Designing a nanobody against a Dyadobacter DNA polymerase beta domain

A phenylalanine, offering its large nonpolar ring from a helix, is the most distinctive residue of the site we study here. The target is a DNA polymerase beta domain protein region from Dyadobacter, and the binder is a nanobody of 120 residues. Every complex discussed is a computer model, and every binding outcome is a prediction drawn from such models rather than a measurement.

Target sequence: MDLPEHVLRGIETGRKEIASGRFMTLDEFRKRISGIDEQPTRVLDALRKSKESLFSRYPLNSMALFGSYARNEARFDSDVDIIVEFSEPVGFEFVDLMIELEEILGRKVDLVSRRGVRPELLPIIERDEIYI

Starting nanobody: EVQLVESGGGLVQPGGSLRLSCAASGFTFSTYYMAWFRQAPGKEREFVAESKTDGTTLYGASVVGRFTMSRDDSKNTVYLQMNSLRAEDTAVYYCAALHGSDYYAGSVYWGQGTLVTVSS

Computed backbone of the complex, before any changes:
Amino acid sequence: MDLPEHVLRGIETGRKEIASGRFMTLDEFRKRISGIDEQPTRVLDALRKSKESLFSRYPLNSMALFGSYARNEARFDSDVDIIVEFSEPVGFEFVDLMIELEEILGRKVDLVSRRGVRPELLPIIERDEIYI
Amino acid sequence: EVQLVESGGGLVQPGGSLRLSCAASGFTFSTYYMAWFRQAPGKEREFVAESKTDGTTLYGASVVGRFTMSRDDSKNTVYLQMNSLRAEDTAVYYCAALHGSDYYAGSVYWGQGTLVTVSS
């Protein structure tokens, strides 16, 4: 039986920690592999269903998923990485948007403004982006 | 480096008043947006008030007309005057700071919170 890649990576990570003298409890191991059911399509679907409402209430030009969810590599403990472009500068509306996205997705969100990304990191993010 | 310390929480009867303070250190206060958020048990954190660097003050719909936010840049402190308190105002109140030039989550600083209980 072939195991999914993210399961194999979880097993390999556990073996490396044991070899380095750091032990993983059975419960910790179960948590690492339990993330095999995390579904980036669920995240994309939720965001797309909310897109019209979000774009009407926030000054957004664009929104994209990036990071492990965009690469289909997300684990149970992965934050959802979202990058946005605002049409105008914002204040704590940024935090309001992040909190609302966390409510929509039921998990922690790392929200990034495209304007705030260091220039050397932007091509890395853009390589994997999935626009909403 | 950056520290936000809230104070002034406590137990108060409905209709009463409290004044919260948030003392800030470790940064140039005048360049930061300051805000109050609150979180009631079992609920999401809720925006309460914001003071921008240009003096603009914004309020959440549930508190407008009852709460007043002010800032004193000479003391690196923001205040939240809470009047006409209701049971639904019971929450942990958090001070937050966001640098005026930063628009990403890694730039938001949060205090530890101060508990406000409104009980009849």
């Amino acid at each position: 039986m072939d195991l999914p890649e993210h399961v194999l990576r979880g097993i390999e990570t556990g073996r490396k920690e044991i070899a380095s003298g750091r032990f993983m409890t059975l419960d910790e191991f179960r948590k690492r592999i339990s993330g095999i059911d995390e579904q980036p399509t669920r995240v994309l679907d939720a965001l797309r269903k909310s897109k019209e409402s979000l774009f009407s209430r926030y000054p957004l030009n664009s929104m994209a998923l990036f990071g492990s969810y965009a690469r289909n590599e997300a684990r149970f403990d992965s934050d959802v990485d979202i990058i946005v472009e605002f049409s105008e500068p914002v204040g704590f509306e940024f935090v309001d948007l992040m909190i609302e996205l966390e409510e929509i997705l039921g998990r922690k969100v790392d929200l990034v403004s495209r304007r705030g990304v260091r220039p050397e990191l932007l091509p890395i993010i853009e390589r994997d982006e999935i626009y909403i | 480096e950056v520290q936000l310390v809230e104070s002034g929480g406590g137990l108060v009867q409905p209709g009463g008043s409290l004044r919260l303070s948030c003392a800030a250190s470790g940064f140039t206060f005048s360049t930061y947006y300051m805000a109050w958020f609150r979180q009631a048990p079992g609920k999401e954190r809720e925006f309460v008030a914001e003071s921008k660097t240009d003096g603009t003050t914004l309020y959440g719909a549930s508190v407008v007309g009852r709460f007043t936010m002010s800032r004193d840049d000479s003391k690196n402190t923001v205040y939240l005057q809470m009047n006409s308190l209701r049971a639904e105002d019971t929450a942990v109140y958090y001070c937050a700071a966001l640098h005026g030039s930063d628009y990403y989550a890694g730039s938001v600083y949060w205090g530890q919170g101060t508990l406000v209980t409104v009980s009849s």

Numbering runs sequentially along each chain, without an antibody numbering scheme. The target's phenylalanine is Phe92. Its helical neighbors include Glu93, Phe94, Val95 and Ile99; Pro89, Val90 and Gly91 form a loop, and Asp110 through Ser113 lie in a strand. Substitutions are always in the binder, and each is made on the working design, the best so far. At first this is the starting nanobody, which the modeling cannot place reliably on the target.

Design 1. L98A+A105S shortens one CDR3 side chain and adds a hydroxyl to another. Neither original residue has a dependable target contact. The predicted result is a regression from the working design. The binder's position remains uncertain, so contacts cannot explain the loss.

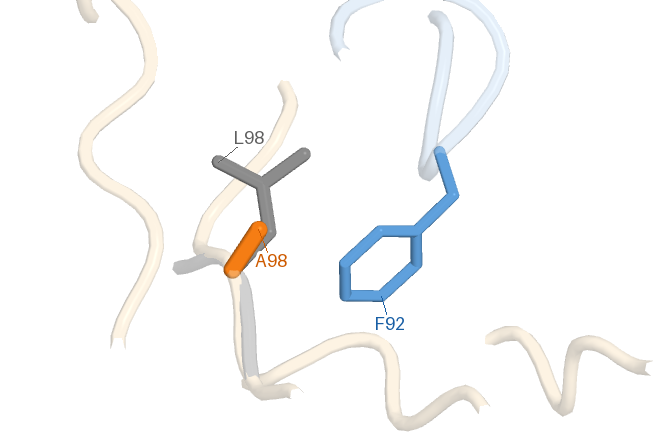
L98A near target Phe92, with the old side chain gray, the new one orange and target residues blue, as in all the close-ups. Here and below, any dashes link polar atoms that lie close in one sampled model; the text follows the consensus of the predictions, so the two can differ.

Design 2. A105G+V108A trims two small CDR3 residues, neither with an established partner. On a first look at the prediction, this seems to hurt binding. No clear binding mode emerges. Glycine generally loosens a loop, but we cannot tell whether that matters here.

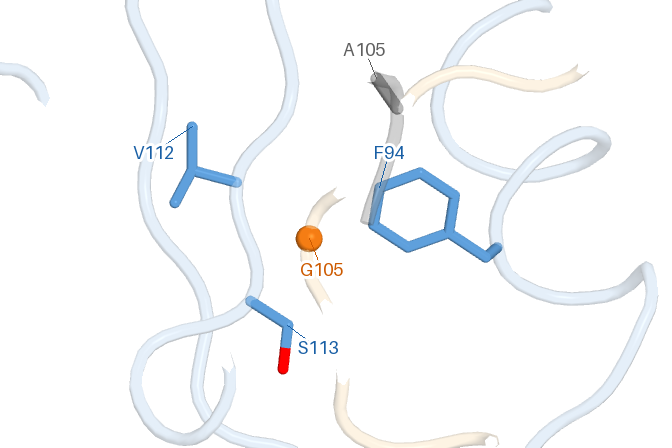
A105G with target Phe94, Val112 and Ser113.

Design 3. A35L+L98S+Y104R adds bulk in CDR1 and puts a small polar residue and a positive charge in CDR3, all at positions without known contacts. With these substitutions, the binder is expected to bind worse. Its placement is still unresolved, and the three effects cannot be separated.

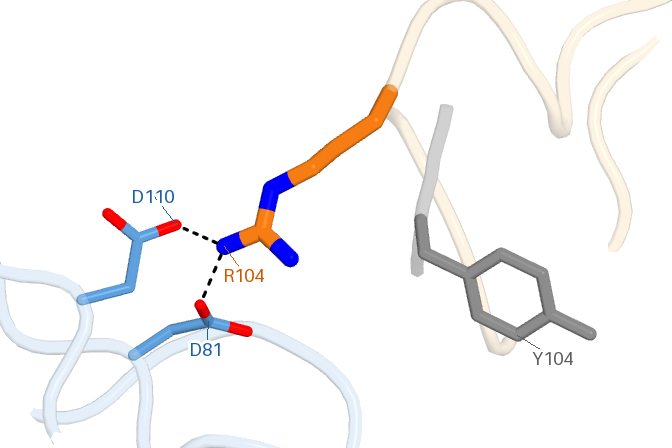
Y104R with target Asp81 and Asp110.

Design 4. Y33T+A96V+Y103F removes a ring from CDR1, enlarges an alanine at the base of CDR3 and takes the hydroxyl off a CDR3 tyrosine. The old residues have no defined contacts. Upon this change, the complex is predicted to form less readily. The model again supplies no trustworthy interface to interpret.

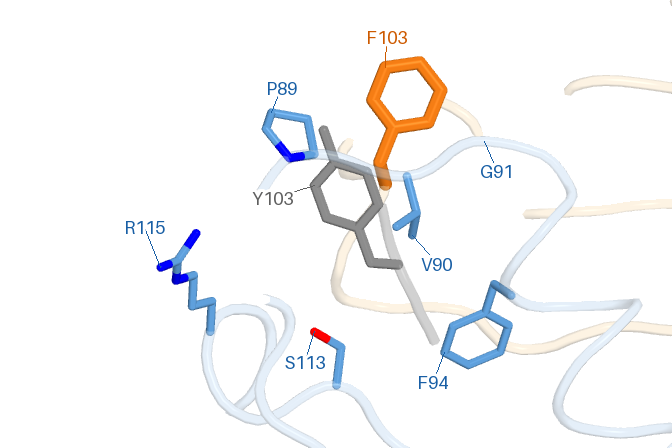
Y103F with target Pro89, Val90, Phe94 and Ser113.

Design 5. M34V+L98I places beta-branched side chains in CDR1 and CDR3, where neither old residue has an assignable partner. The computed outcome is a step back. These fairly conservative exchanges leave the binder's orientation in doubt.

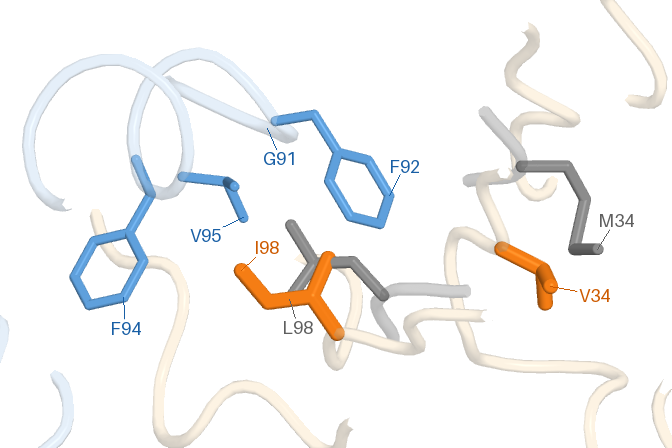
L98I+M34V with target Gly91, Phe92, Phe94 and Val95.

Design 6. L98F+A105L enlarges two nonpolar CDR3 residues that have no settled contacts. In the prediction, the pair appears to weaken binding. Extra hydrophobic surface at these positions is not enough to define a docking arrangement.

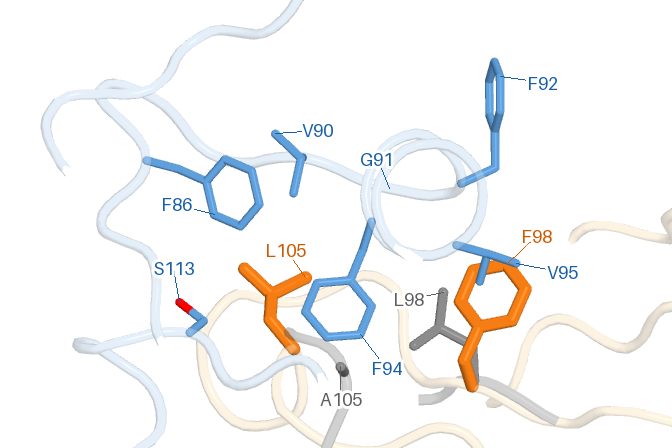
A105L+L98F with target Val90, Phe92, Phe94 and Val95.

Design 7. Y103R+Y104L exchanges adjacent CDR3 tyrosines, whose partners are unknown, for a charged residue and an aliphatic one. If this is done, the binder is predicted to hold the target less well. There are no credible new contacts from which to infer why.

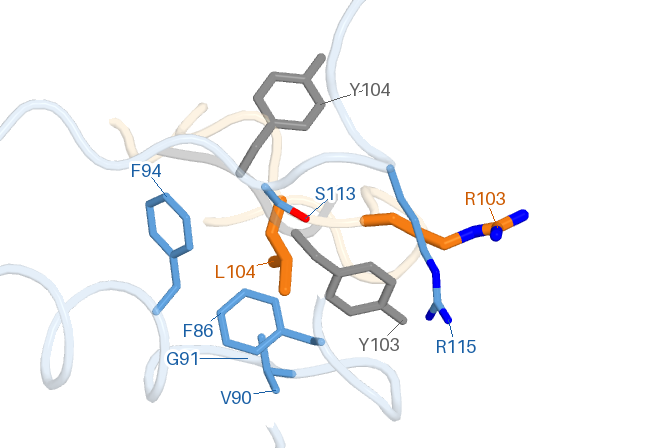
Y103R+Y104L with target Phe86, Val90, Phe94 and Arg115.

Design 8. A35R+E50W introduces large side chains in CDR1 and CDR2 and makes the binder more positive. Neither old residue has a reliable contact. The modeled complex forms less readily. Its geometry stays uncertain, so neither size nor charge can be blamed.

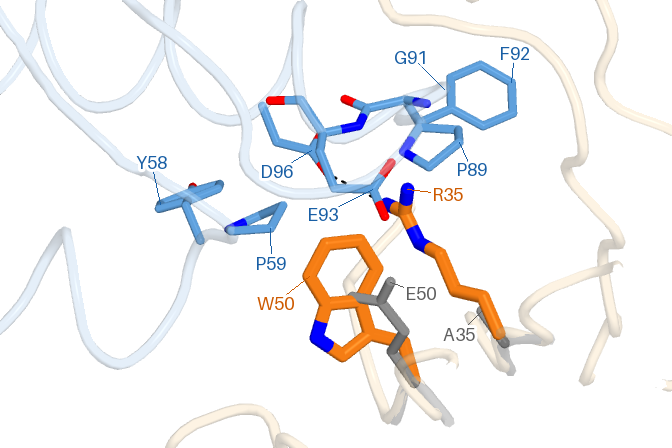
E50W+A35R with target Phe92, Glu93 and Asp96.

Design 9. Y104L+A105L+V108H rewrites the later part of CDR3, where no contacts are yet established. The prediction puts it below the working design. No stable placement appears, and we still work from the starting sequence.

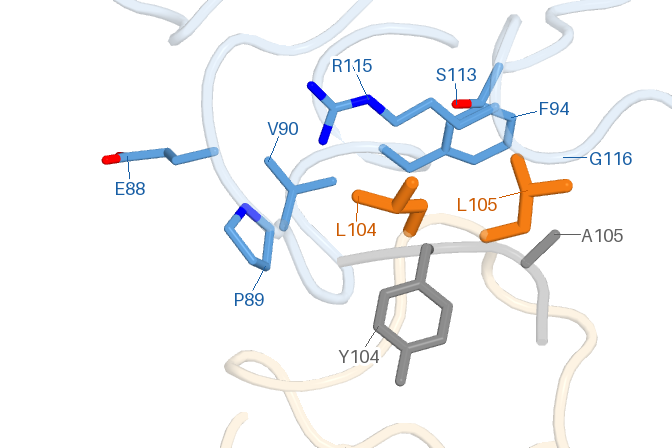
Y104L+A105L with target Val90, Phe94, Ser113 and Arg115.

Design 10. Y33W+L98Y enlarges the aromatic residue in CDR1 and puts a phenolic ring in CDR3, replacing residues without firm contacts. In the model, this seems to help binding. The binder now has a definable position: its Trp33 rests against target Gly91, and its Tyr98 against target Gly91 and Val95. Glycine has no side chain, so flat rings can approach its backbone closely, which plausibly explains the gain. Neither substitution is tested alone, and both enter the working design.

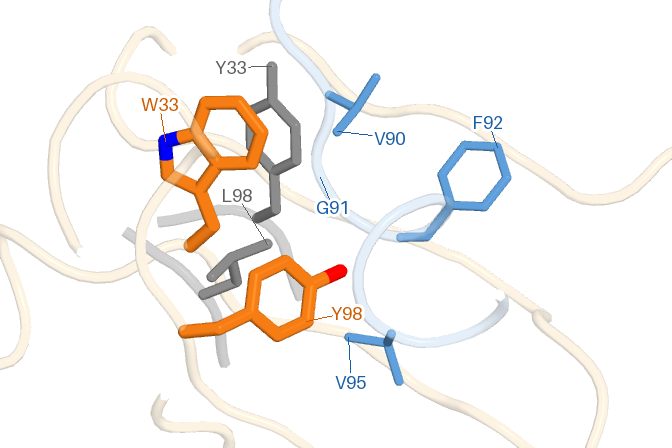
L98Y+Y33W with target Val90, Gly91, Phe92 and Val95.

Design 11. L58K+G100T changes a CDR2 leucine that grazes target Phe92 and a CDR3 glycine that grazes target Val90. With these substitutions, the binder is expected to bind better. Its Lys58 lies more fully against Phe92, while its Thr100 still only brushes Val90. Binder Tyr98 and Tyr103 gain hydrogen bonds to the backbone of target Phe92 and Val90, respectively. Some packing is lost, including that of binder Tyr98 with target Val95, and binder Glu44 takes over from Arg45 against target Ile99. Lysine's long hydrocarbon stem can cover a ring, and this may contribute along with the new hydrogen bonds. Both substitutions are carried forward.

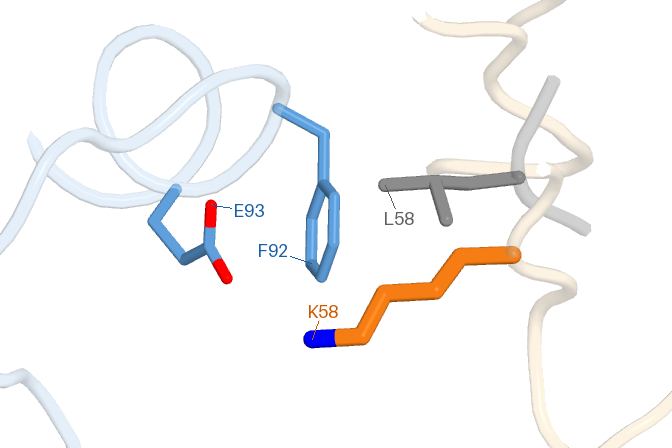
L58K with target Phe92 and Glu93.

Design 12. Y103Q+Y104W alters two CDR3 tyrosines. Binder Tyr103 contacts target Val90, Phe94 and Ser113, with hydrogen bonds to the backbone of Val90 and Ser113; binder Tyr104 only skims Phe94, Leu111 and Val112. Upon this change, the complex is predicted to form less readily. The binder shifts, bringing Gln103 against target Pro89 and Val90, with a main-chain hydrogen bond to the latter. Trp104 reaches target Ser87, Glu88, Pro89 and Arg115 and bonds to Ser113 through its backbone. These contacts apparently do not make up for leaving target Phe94, which may prefer a less polar neighbor than glutamine.

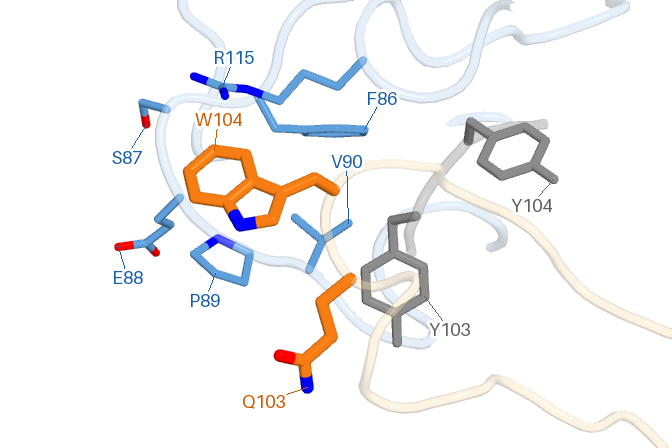
Y104W+Y103Q with target Ser87, Glu88, Pro89, Val90 and Arg115.

Design 13. S101A+Y104K+A105Y changes three CDR3 residues. Binder Ser101 and Tyr104 touch the target only lightly, at Gly116 and around Val112, while binder Ala105 lies against Asp110 and shares a main-chain hydrogen bond with Leu111. The predicted result is essentially no change. Ala101 remains marginal, Lys104 meets target Val112, and Tyr105 meets target Met98 while keeping the bond to Leu111. The exchanged contacts may simply balance, and the working design stays as it is.

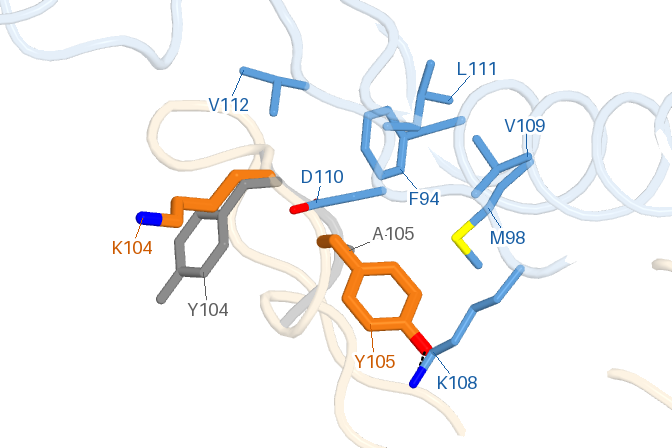
A105Y+Y104K with target Met98, Asp110, Leu111 and Val112.

Design 14. K58W+Y98F+Y104R replaces the CDR2 lysine lying on target Phe92, the CDR3 tyrosine that covers Gly91 and bonds to the Phe92 backbone, and the lightly engaged Tyr104. In the prediction, this seems to hurt binding severely. The binder can no longer be placed reliably. Phenylalanine lacks the hydroxyl needed for the hydrogen bond of Tyr98, a plausible cause, although the other two substitutions may share the responsibility.

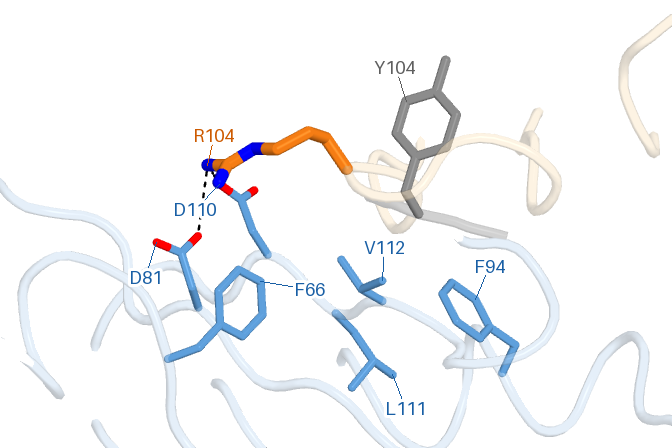
Y104R with target Asp81, Phe94, Asp110 and Val112.

Design 15. Y98N+Y104M+A105L again changes binder Tyr98, the partner of target Gly91 and Phe92, along with the peripheral Tyr104 and with Ala105, which adjoins target Asp110 and Leu111. If these are made, the binder is expected to bind far worse. The defined binding mode disappears. Asparagine can form hydrogen bonds but lacks tyrosine's reach and ring. Since positions 104 and 105 tolerate other residues in design 13, position 98 is the likeliest suspect, though it is not isolated.

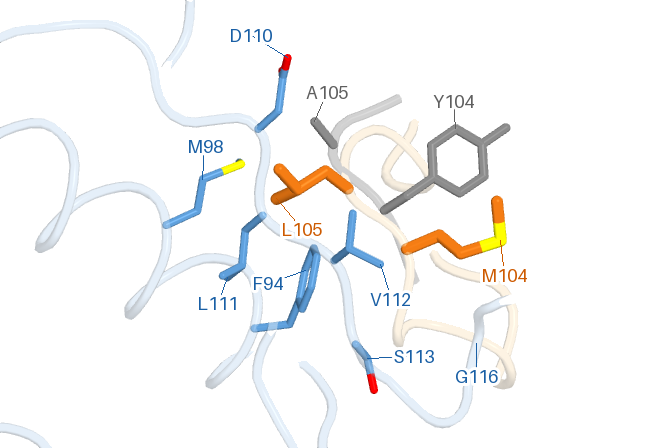
A105L+Y104M with target Phe94, Met98, Asp110 and Leu111.

Design 16. A96V+Y103L+A105P changes three CDR3 residues. Binder Ala96 has no lasting target contact, Tyr103 engages target Val90, Phe94 and Ser113, and Ala105 sits by target Asp110 and Leu111. The modeled complex forms more readily. Val96 still makes no steady contact. Leu103 gives up the hydrogen bond to Val90 but keeps nonpolar contact with Val90 and Phe94 and the main-chain bond to Ser113. Pro105 stays against Asp110 and loses the bond to Leu111, consistent with proline having no backbone NH. Binder Arg45 also regains target Ile99. A snug leucine and a stiffer loop may outweigh the lost bonds, but no single substitution can be credited. All three join the working design.

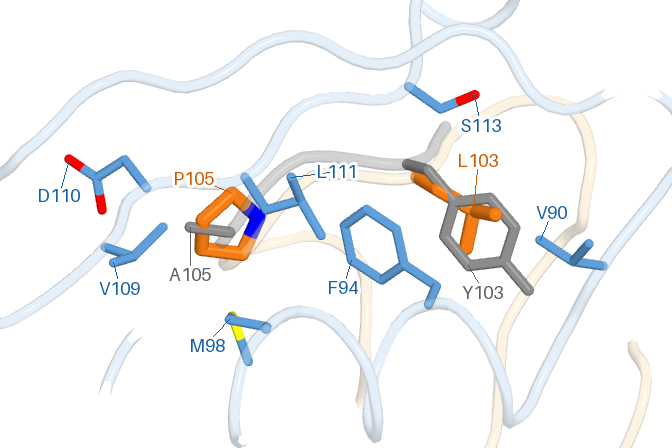
Y103L+A105P with target Val90, Phe94, Asp110, Leu111 and Ser113.

Design 17. Y98I+L103Y replaces the CDR3 tyrosine at target Gly91 and Phe92, and restores tyrosine where leucine meets target Val90, Phe94 and Ser113. The computed outcome is a large regression. The binder moves: Ile98 touches target Phe92 without a hydrogen bond, and Tyr103 merely grazes Pro89 and Val90. Binder Trp33 and Ala35 gain contact with Phe92, but binder Lys58 leaves it and Glu50 loses its bond to that residue's backbone. Tyrosine at 103 is compatible with earlier working designs, so suspicion again falls mainly on the loss of Tyr98.

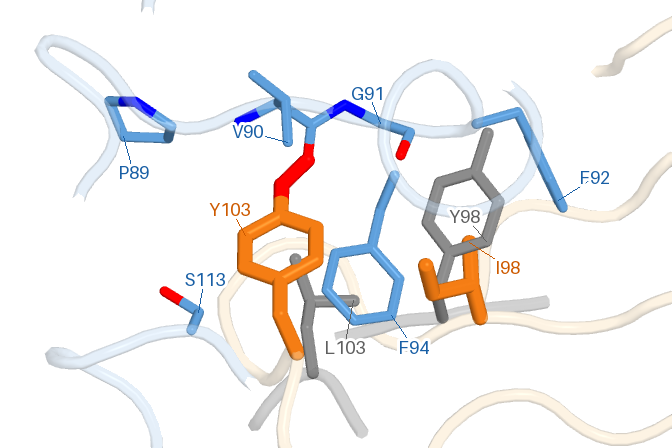
L103Y+Y98I with target Pro89, Val90, Gly91, Phe92 and Phe94.

Design 18. K58H+P105R replaces the CDR2 lysine, which in the working design both covers target Phe92 and forms a salt bridge with Glu93, and the CDR3 proline beside target Asp110. In the model, this appears to weaken binding greatly. His58 keeps the Phe92 contact but not the salt bridge, probably because histidine is shorter and mostly neutral. Arg105 finds no steady partner, even though the target's Asp110 is oppositely charged. Binder Phe37 gains contact with target Ile99, which evidently does not compensate. Either substitution, or both, could cause the loss.

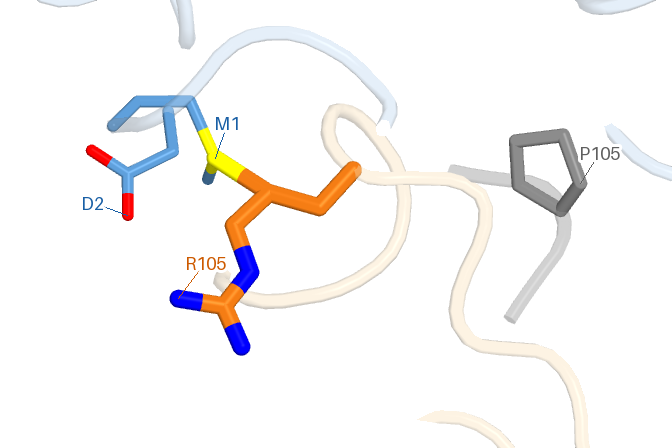
P105R with target Met1 and Asp2.

The best design overall is design 16, which carries Y33W+L58K+A96V+Y98Y's predecessor replacement L98Y+G100T+Y103L+A105P relative to the start. It is predicted to bind far better than the starting nanobody, and its modeled interface is moderately confident.

Final nanobody: EVQLVESGGGLVQPGGSLRLSCAASGFTFSTYWMAWFRQAPGKEREFVAESKTDGTTKYGASVVGRFTMSRDDSKNTVYLQMNSLRAEDTAVYYCVAYHTSDLYPGSVYWGQGTLVTVSS

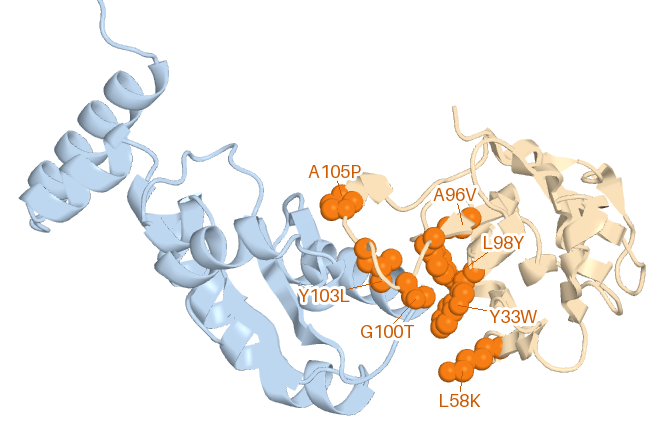
The whole final complex, with the target pale blue, the binder pale orange and side chains that differ from the start as orange spheres.

What does this target want from a binder? The predictions favor flat aromatic side chains over the target's Pro89 to Gly91 loop: tryptophan at binder position 33 and tyrosine at 98, whose hydroxyl can reach the backbone of target Phe92. The Phe92 ring is surrounded by binder Phe37, Phe47, Glu50 and Lys58. Position 58 appears to want a long, positive side chain that also pairs with target Glu93. At 103, a hydrophobic residue such as leucine suits target Val90 and Phe94 while its backbone bonds to Ser113, and compact proline fits at 105 beside target Asp110. Binder Val108 and Trp110 cover target Phe94 and Val95, and framework Glu44 and Arg45 lie against target Ile99.

The predictions argue against replacing Tyr98, since every design that does so is far worse, and against giving up Lys58 or placing a polar residue at 103. Each of these lessons comes from combined substitutions and remains an inference. Binder Glu44 and Glu50 already sit near the like charges of target Glu103 and Glu93, so further negative charge there looks unpromising, though it is untested.